# Tuning a nanobody against a Flavobacterium DUF3887 protein

The target, a DUF3887 domain-containing protein from Flavobacterium: MKKVLLLWFLLVGFNMAFAQNQMQKNAIENFTIQYNNNDFDKIYESFSPKMQSAYSKKYYFSFFATVKKSRGSLLSVQLVDYSEKAQKSRAQYTGHFEYGSAIIRITMNAQNQIIGIYIKKENLL

The starting nanobody: QVQLVESGGGLVQAGGSLRLSCAASGFTIRDYSTYWYRQAPGKEREWVAAIRPDDDYTRYADSVKGRFTISRDNAKNTVYLQMNSLKPEDTAVYYCNVLRLKEGLEPEEYWGQGTQVTVSA

In silico complex, binder last:
Amino acid sequence: MKKVLLLWFLLVGFNMAFAQNQMQKNAIENFTIQYNNNDFDKIYESFSPKMQSAYSKKYYFSFFATVKKSRGSLLSVQLVDYSEKAQKSRAQYTGHFEYGSAIIRITMNAQNQIIGIYIKKENLL
Amino acid sequence: QVQLVESGGGLVQAGGSLRLSCAASGFTIRDYSTYWYRQAPGKEREWVAAIRPDDDYTRYADSVKGRFTISRDNAKNTVYLQMNSLKPEDTAVYYCNVLRLKEGLEPEEYWGQGTQVTVSA
């Protein structure tokens, strides 16, 4: 009885933390599908209104098309860092693309919207 | 050193006009989307106007459409907010904010310190 209640409290607390981590997990899964399918409109729809307003839709589509041409499809991702601060979350991945690996970093607000995406080759020098 | 500095605030009677300036130093403001926000006492900060760098498209909150105009002077590295037909409800601290998505769409964002606008009845 007490062990079950303690486990329930731990699962509830863990579920709360997992729920915020789940938003980032869903974001990278959706990005991977949308990026691989050239569904850049869906990626754009996942942005916050402020991020959408920073540049034209044409600018964002050109960016993702260029990334797709140079790096190919995204085959897998591996989480390498995760943090939350000031009601924002940030997940960083090693992304294994057809033509090489790159860093992928997704920053999200508390409204389940993307407020930053970073894709850059990890190689130094 | 990177700075955004707002100026041009002050006290004005209802129906009057003010022009706010947002001067950038340490970076080229043309490369950034520029936003004006305002915050009245006891209220949440709200968006007012924006101008995009790639096509100069302007947008306004419904409450200021037709009265406020945002513009950019690249030679002076400055964004302006022309405020006409001012109303007491426009009283607020006005903040300038810039955002650029760099390589990989990572945000680079700066805020000014704000300038007070007070519109008397």

The target's site has a helical side, including Lys50, Ala54, Tyr60 and Phe63, with Tyr55 and Ser56 in a connecting loop. Its strand side includes Arg90, Arg105 and Ile115 through Tyr118. The nanobody's CDR1 and CDR2 loops meet the first region, while CDR3 spans both. Numbering is sequential along each chain.

Nothing here is measured: all structures and outcomes are computed predictions. Each design mutates the incumbent, the best nanobody so far.

## 1. What do Asp31→Asn, Leu101→Met and Gly104→Ser do?

They bring a large predicted gain and become the incumbent. In CDR3, Gly104 only grazes the target, whereas serine lies against target Tyr118 and hydrogen-bonds to the backbone of Ile117 and Ile119. Met101 keeps leucine's packing against target Tyr55 but loses its other contacts. CDR1 position 31 stays peripheral, and framework Tyr37 gains a hydrogen bond to target Lys50.

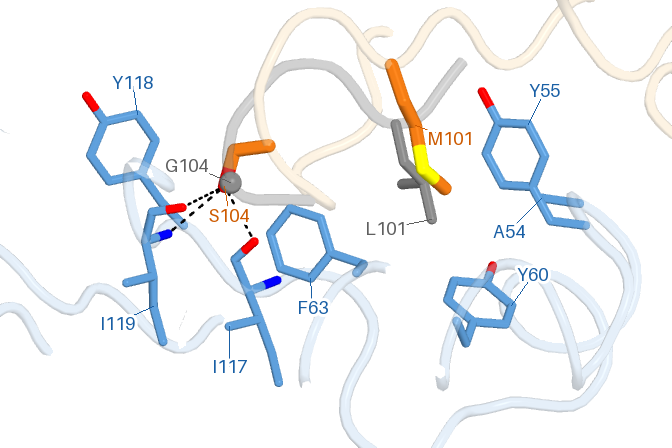
Leu101→Met and Gly104→Ser near target Tyr55 and Tyr118, with old side chains gray, new ones orange and target residues blue. Throughout, dashed lines are the polar contacts of just the one model drawn; the text counts only contacts that most of the models share.

## 2. What if Met101→Leu and Ser104→Gly restore the original CDR3?

The design ranks far lower. Leu101 recovers target Met51 and Tyr60, but glycine offers only a backbone hydrogen bond to target Tyr118. Since Asn31 remains, the earlier gain appears to depend on one or both CDR3 mutations.

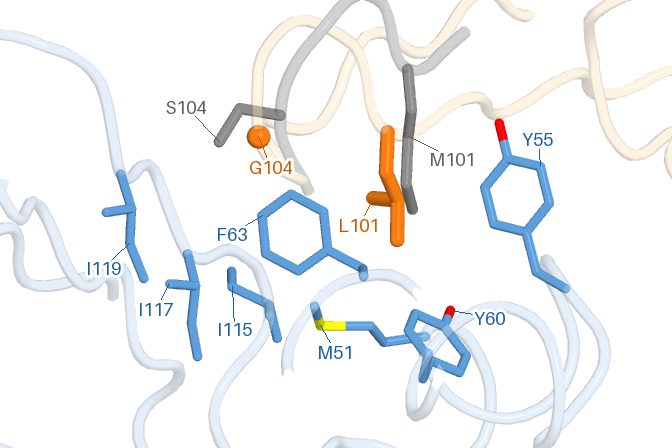
Met101→Leu and Ser104→Gly beside target Met51, Tyr55, Tyr60 and Ile117.

## 3. How do Arg59→Thr and Glu103→Asp fare?

This pair is predicted to bind better and is kept. Glu103 merely brushes target Tyr118, while the shorter aspartate forms a salt bridge with target Lys120. Binder position 59, in CDR2, has no lasting contact either way. Binder Glu106 regains a backbone hydrogen bond with target Ile117 as Ser104 loses its hydrogen bonds, suggesting those are dispensable.

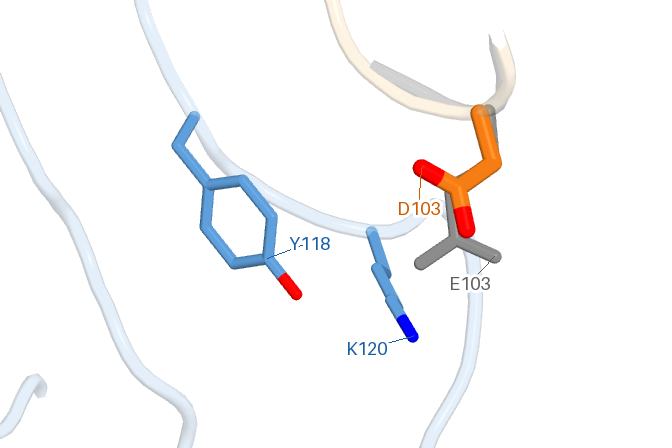
Glu103→Asp with target Tyr118 and Lys120.

## 4. What follows from Tyr35→Gly, Asp54→Pro and Ser104→Leu?

A large predicted loss follows, with no reliable placement of the nanobody. In the incumbent, Tyr35 hydrogen-bonds to target Lys50 and Ser53, Asp54 bonds to target Ser56, and Ser104 touches target Tyr118. Glycine and proline lack polar side chains, a plausible cost, though no mutation is isolated.

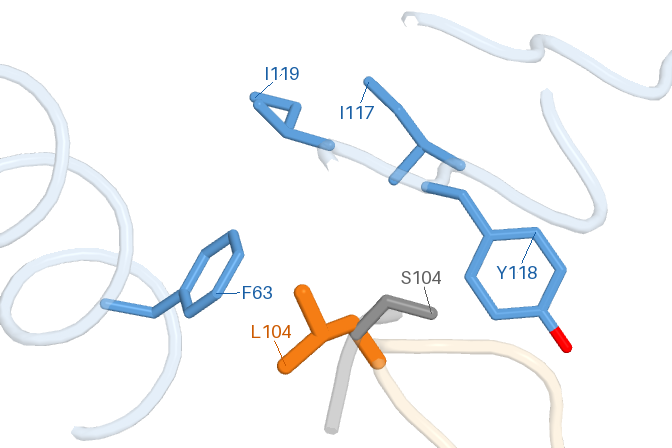
Ser104→Leu near target Phe63, Ile117, Tyr118 and Ile119.

## 5. How does CDR1 respond to Ser33→Leu and Tyr35→His?

The nanobody is predicted to bind much worse. Leu33 still touches target Ala54 but lacks serine's hydrogen bond. His35, shorter than tyrosine, loses steady contact, and binder Tyr37 and Asn97 also lose their hydrogen bonds to target Lys50. The unravelling around that lysine is a likely cause.

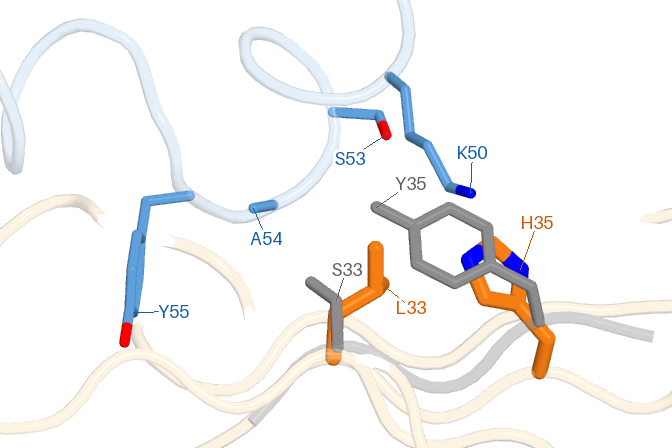
Ser33→Leu and Tyr35→His facing target Lys50, Ser53 and Ala54.

## 6. What about Arg30→Ser and Ser33→Ala?

The design ranks higher and takes over as incumbent. Ala33 rests against target Ala54 without serine's hydrogen bond, and a methyl group may suit that small nonpolar neighbour. Position 30, also in CDR1, has no stable contact before or after, so the contacts do not settle why the pair helps.

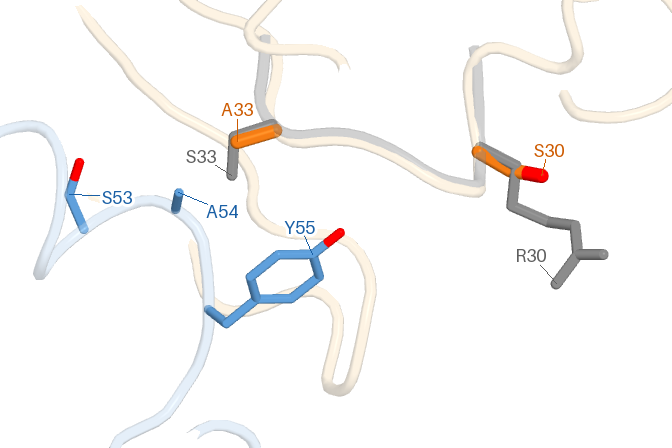
Ser33→Ala and Arg30→Ser with target Ser53, Ala54 and Tyr55.

## 7. Where do Arg52→Lys, Ser104→Thr and Pro107→Ser lead?

They rank far lower, and the modelled complex is too uncertain to read. Beforehand, Arg52 lies along target Tyr55 and Ser56, Ser104 meets target Tyr118, and Pro107 skims target Ile115 and Gly116. Losing proline's rigid ring might alter CDR3, but the cause is unresolved.

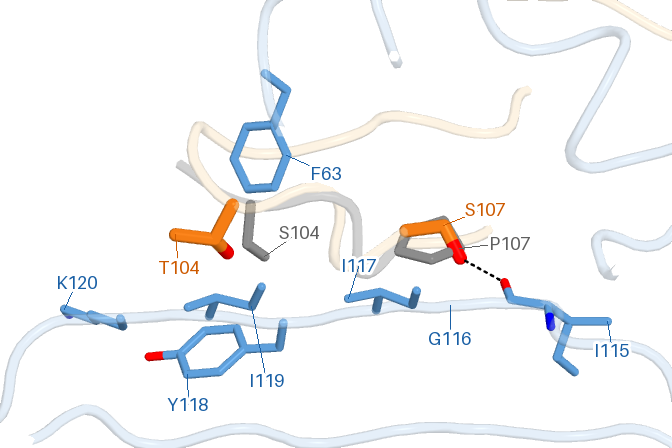
Ser104→Thr and Pro107→Ser along target Ile115 through Lys120.

## 8. What happens with Asn97→Trp and Leu99→Tyr?

They are predicted to weaken binding sharply, and no dependable bound arrangement emerges. Both original CDR3 residues engage target Lys50, Asn97 through a hydrogen bond and Leu99 through packing. Large aromatic rings may crowd the space the lysine occupies.

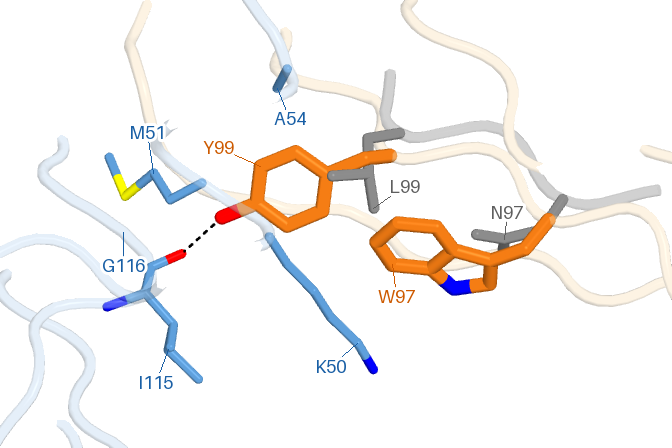
Asn97→Trp and Leu99→Tyr around target Lys50, Met51 and Ala54.

## 9. How do Leu99→Ile, Ser104→Thr and Pro107→Lys compare?

The result is a large predicted loss. Position 99 shifts from target Lys50 to Ala54, while Thr104 extends its contact from target Tyr118 to Ile119 and Lys120. Lys107 puts positive charge near target Lys50 and Lys88, so repulsion may outweigh the added packing.

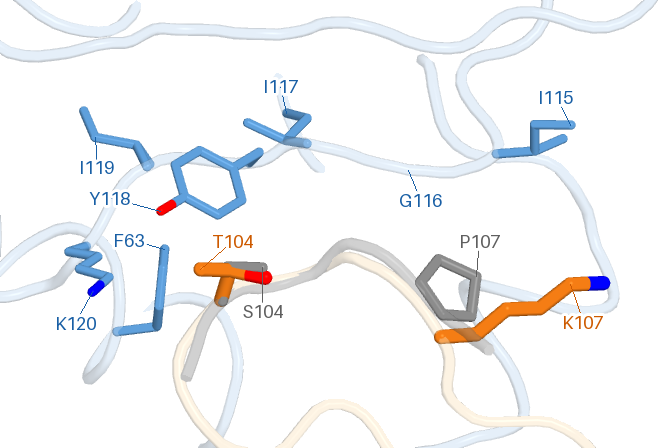
Ser104→Thr and Pro107→Lys beside target Ile115, Tyr118 and Lys120.

## 10. What comes of Arg52→Ile, Ser104→His and Leu105→Phe?

This design ranks far lower than the incumbent. Ile52 touches target Ser53 instead of Tyr55 and Ser56, while His104 stays on target Tyr118. Phe105 picks up target Met51, Tyr55 and Tyr59 but loses Phe64, and binder Glu106 loses its backbone bond to target Ile117. The larger ring may seat CDR3 differently.

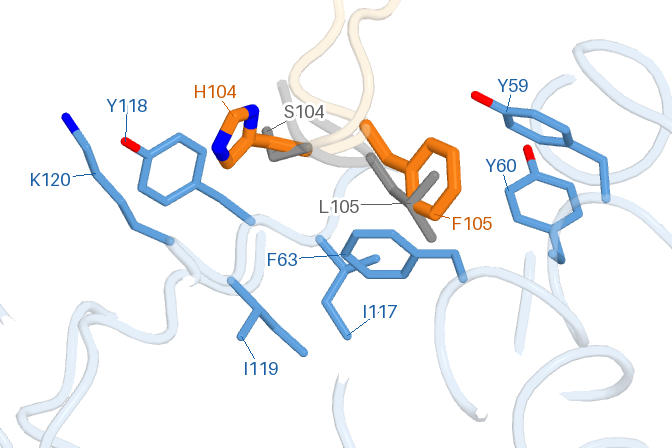
Leu105→Phe and Ser104→His among target Tyr59, Tyr60, Phe63 and Tyr118.

## 11. What is the effect of Met101→Leu, Lys102→Arg and Glu106→Asp?

Predicted binding is much weaker. Glu106 pairs with target Arg90 and Arg105, but the shorter Asp106 keeps only Arg90 and leaves target Ile117 and Tyr118. Leu101 trades target Met51 for Ala54, and Arg102 only grazes target Tyr55. Binder Leu105 also loses target Tyr60 and Phe64, suggesting that conservative swaps can unsettle their neighbours.

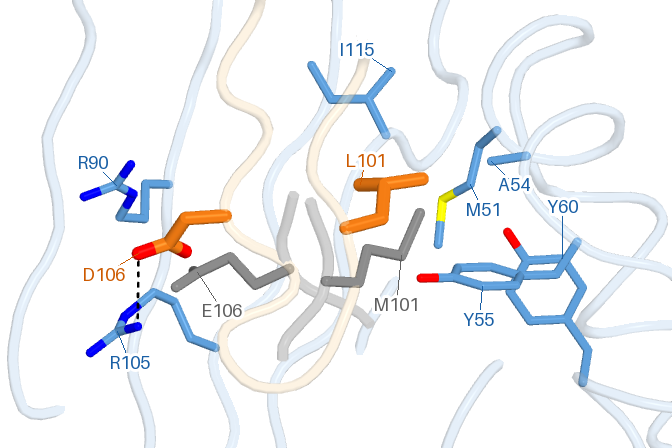
Glu106→Asp and Met101→Leu with target Met51, Tyr55, Arg90 and Arg105.

## 12. Where do Tyr32→Glu, Arg52→Lys and Ser104→Thr rank?

They rank far lower. Position 32 remains at the fringe of target Tyr55, Lys52 keeps that tyrosine while exchanging target Ser56 for Ser53, and Thr104 still meets target Tyr118. Such modest shifts do not explain the drop.

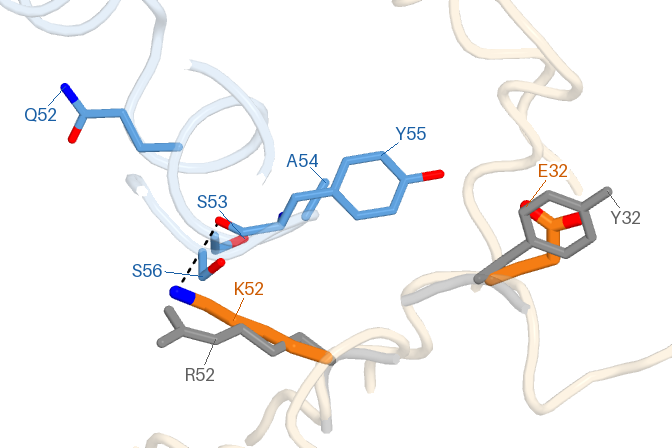
Arg52→Lys and Tyr32→Glu near target Ser53, Tyr55 and Ser56.

## 13. What do Pro53→Leu and Asp103→Asn change?

They produce a large predicted loss. In CDR2, Leu53 retains target Tyr55 and adds a backbone hydrogen bond with target Ala54. Asp103, by now only brushing target Lys120 and nearby residues, becomes a neutral amide against target Tyr118. Binder Met101 and Ser104 gain hydrogen bonds, but Glu106 loses its bond to target Ile117. Lost rigidity or charge could contribute.

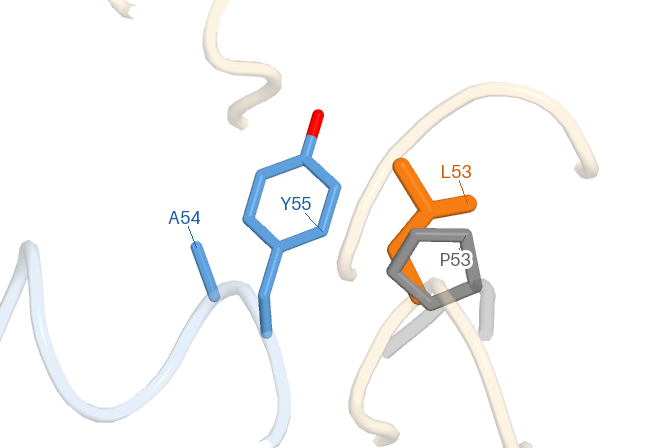
Pro53→Leu beside target Ala54 and Tyr55.

## 14. How does Leu105→Phe fare alongside Pro107→Leu?

The pair is predicted to bind far worse. Phe105 gains target Tyr55 and Tyr59 but again loses Phe64, while Leu107 settles against target Ile115. The backbone bond from binder Glu106 to target Ile117 disappears, as in design 10. Leucine seems the better shape at 105, although phenylalanine is never tried alone.

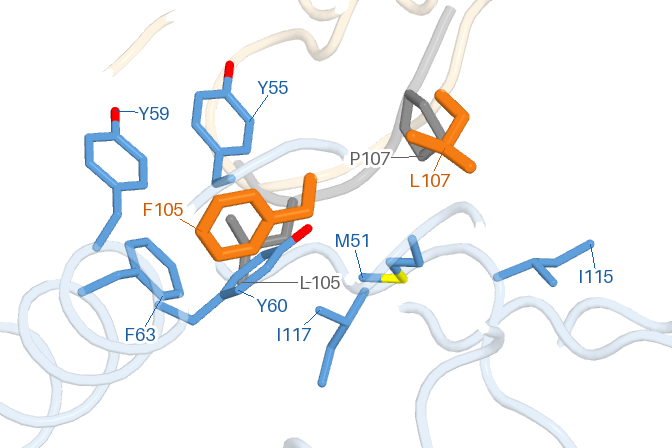
Leu105→Phe and Pro107→Leu with target Tyr55, Tyr59, Phe63 and Ile115.

## 15. What results from Pro53→Val and Ser104→Leu?

They are predicted to weaken binding greatly. Val53 keeps target Tyr55 and adds a backbone bond with target Ala54, and Leu104 reaches beyond target Tyr118 to Lys120. However, binder Glu106 loses its links to target Arg90 and Ile117, and binder Asp54 leaves target Tyr59. The new contacts apparently do not compensate.

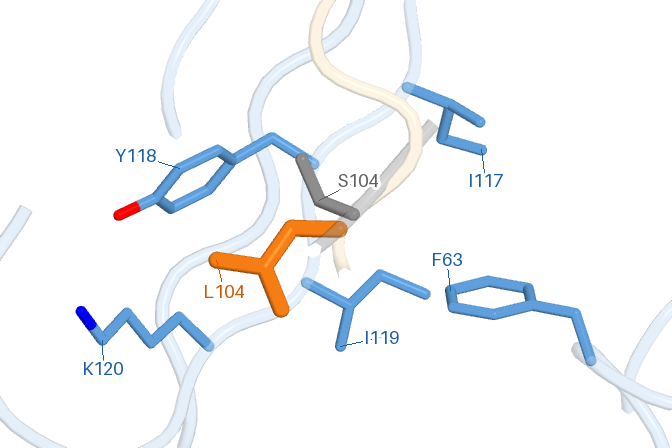
Ser104→Leu next to target Ile117, Tyr118 and Lys120.

## 16. How do Tyr32→Leu and Asp54→Val perform?

The design ranks lower. Leu32 gives up a faint contact with target Tyr55. Val54 loses aspartate's hydrogen bonds to target Ser56 and its packing against that loop and Tyr59, probably because a nonpolar side chain cannot accept those bonds.

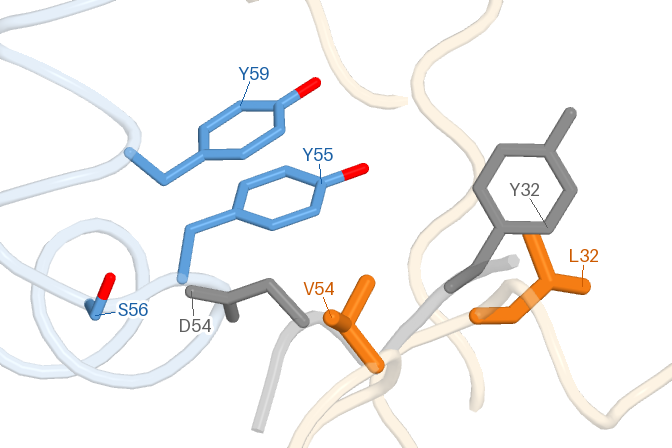
Asp54→Val and Tyr32→Leu near target Tyr55, Ser56 and Tyr59.

## What the target wants

Design 6 is the overall best and ranks far higher than the start, with a confidently predicted interface. It carries Arg30→Ser, Asp31→Asn, Ser33→Ala, Arg59→Thr, Leu101→Met, Glu103→Asp and Gly104→Ser.

Its sequence: QVQLVESGGGLVQAGGSLRLSCAASGFTISNYATYWYRQAPGKEREWVAAIRPDDDYTTYADSVKGRFTISRDNAKNTVYLQMNSLKPEDTAVYYCNVLRMKDSLEPEEYWGQGTQVTVSA

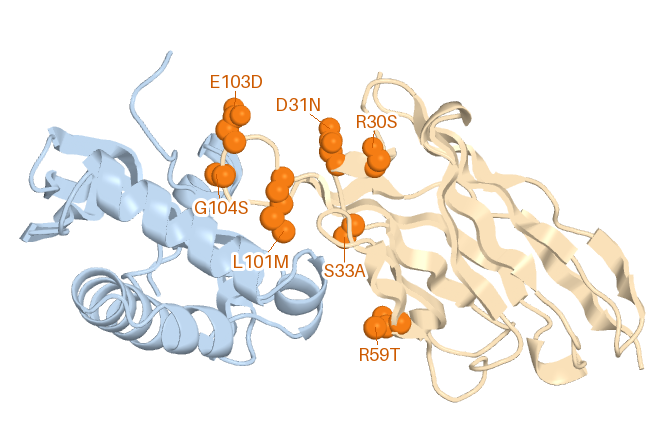
The final complex, with the target pale blue, the nanobody pale orange and mutated side chains as orange spheres.

Because mutations come in groups, preferences at single positions are inferences. The predictions favor surrounding target Lys50 with hydrogen-bonding Tyr35, Tyr37 and Asn97, aliphatic Leu99 and acidic Glu109. Nearby, they favor small Ala33 against target Ala54, and Arg52, rigid Pro53 and hydrogen-bond-accepting Asp54 along target Tyr55 and Ser56.

In CDR3, they favor flexible Met101 over target Met51 and Tyr55, short acidic Asp103, and small Ser104 beside target Tyr118. Binder Leu105 fits among target Tyr60, Phe63, Phe64 and Ile117, while Glu106 has the length to reach target Arg90 and Arg105.

The predictions discourage shrinking binder Tyr35, replacing the prolines at 53 and 107, enlarging positions 104 and 105, and bringing new bulk or positive charge near target Lys50.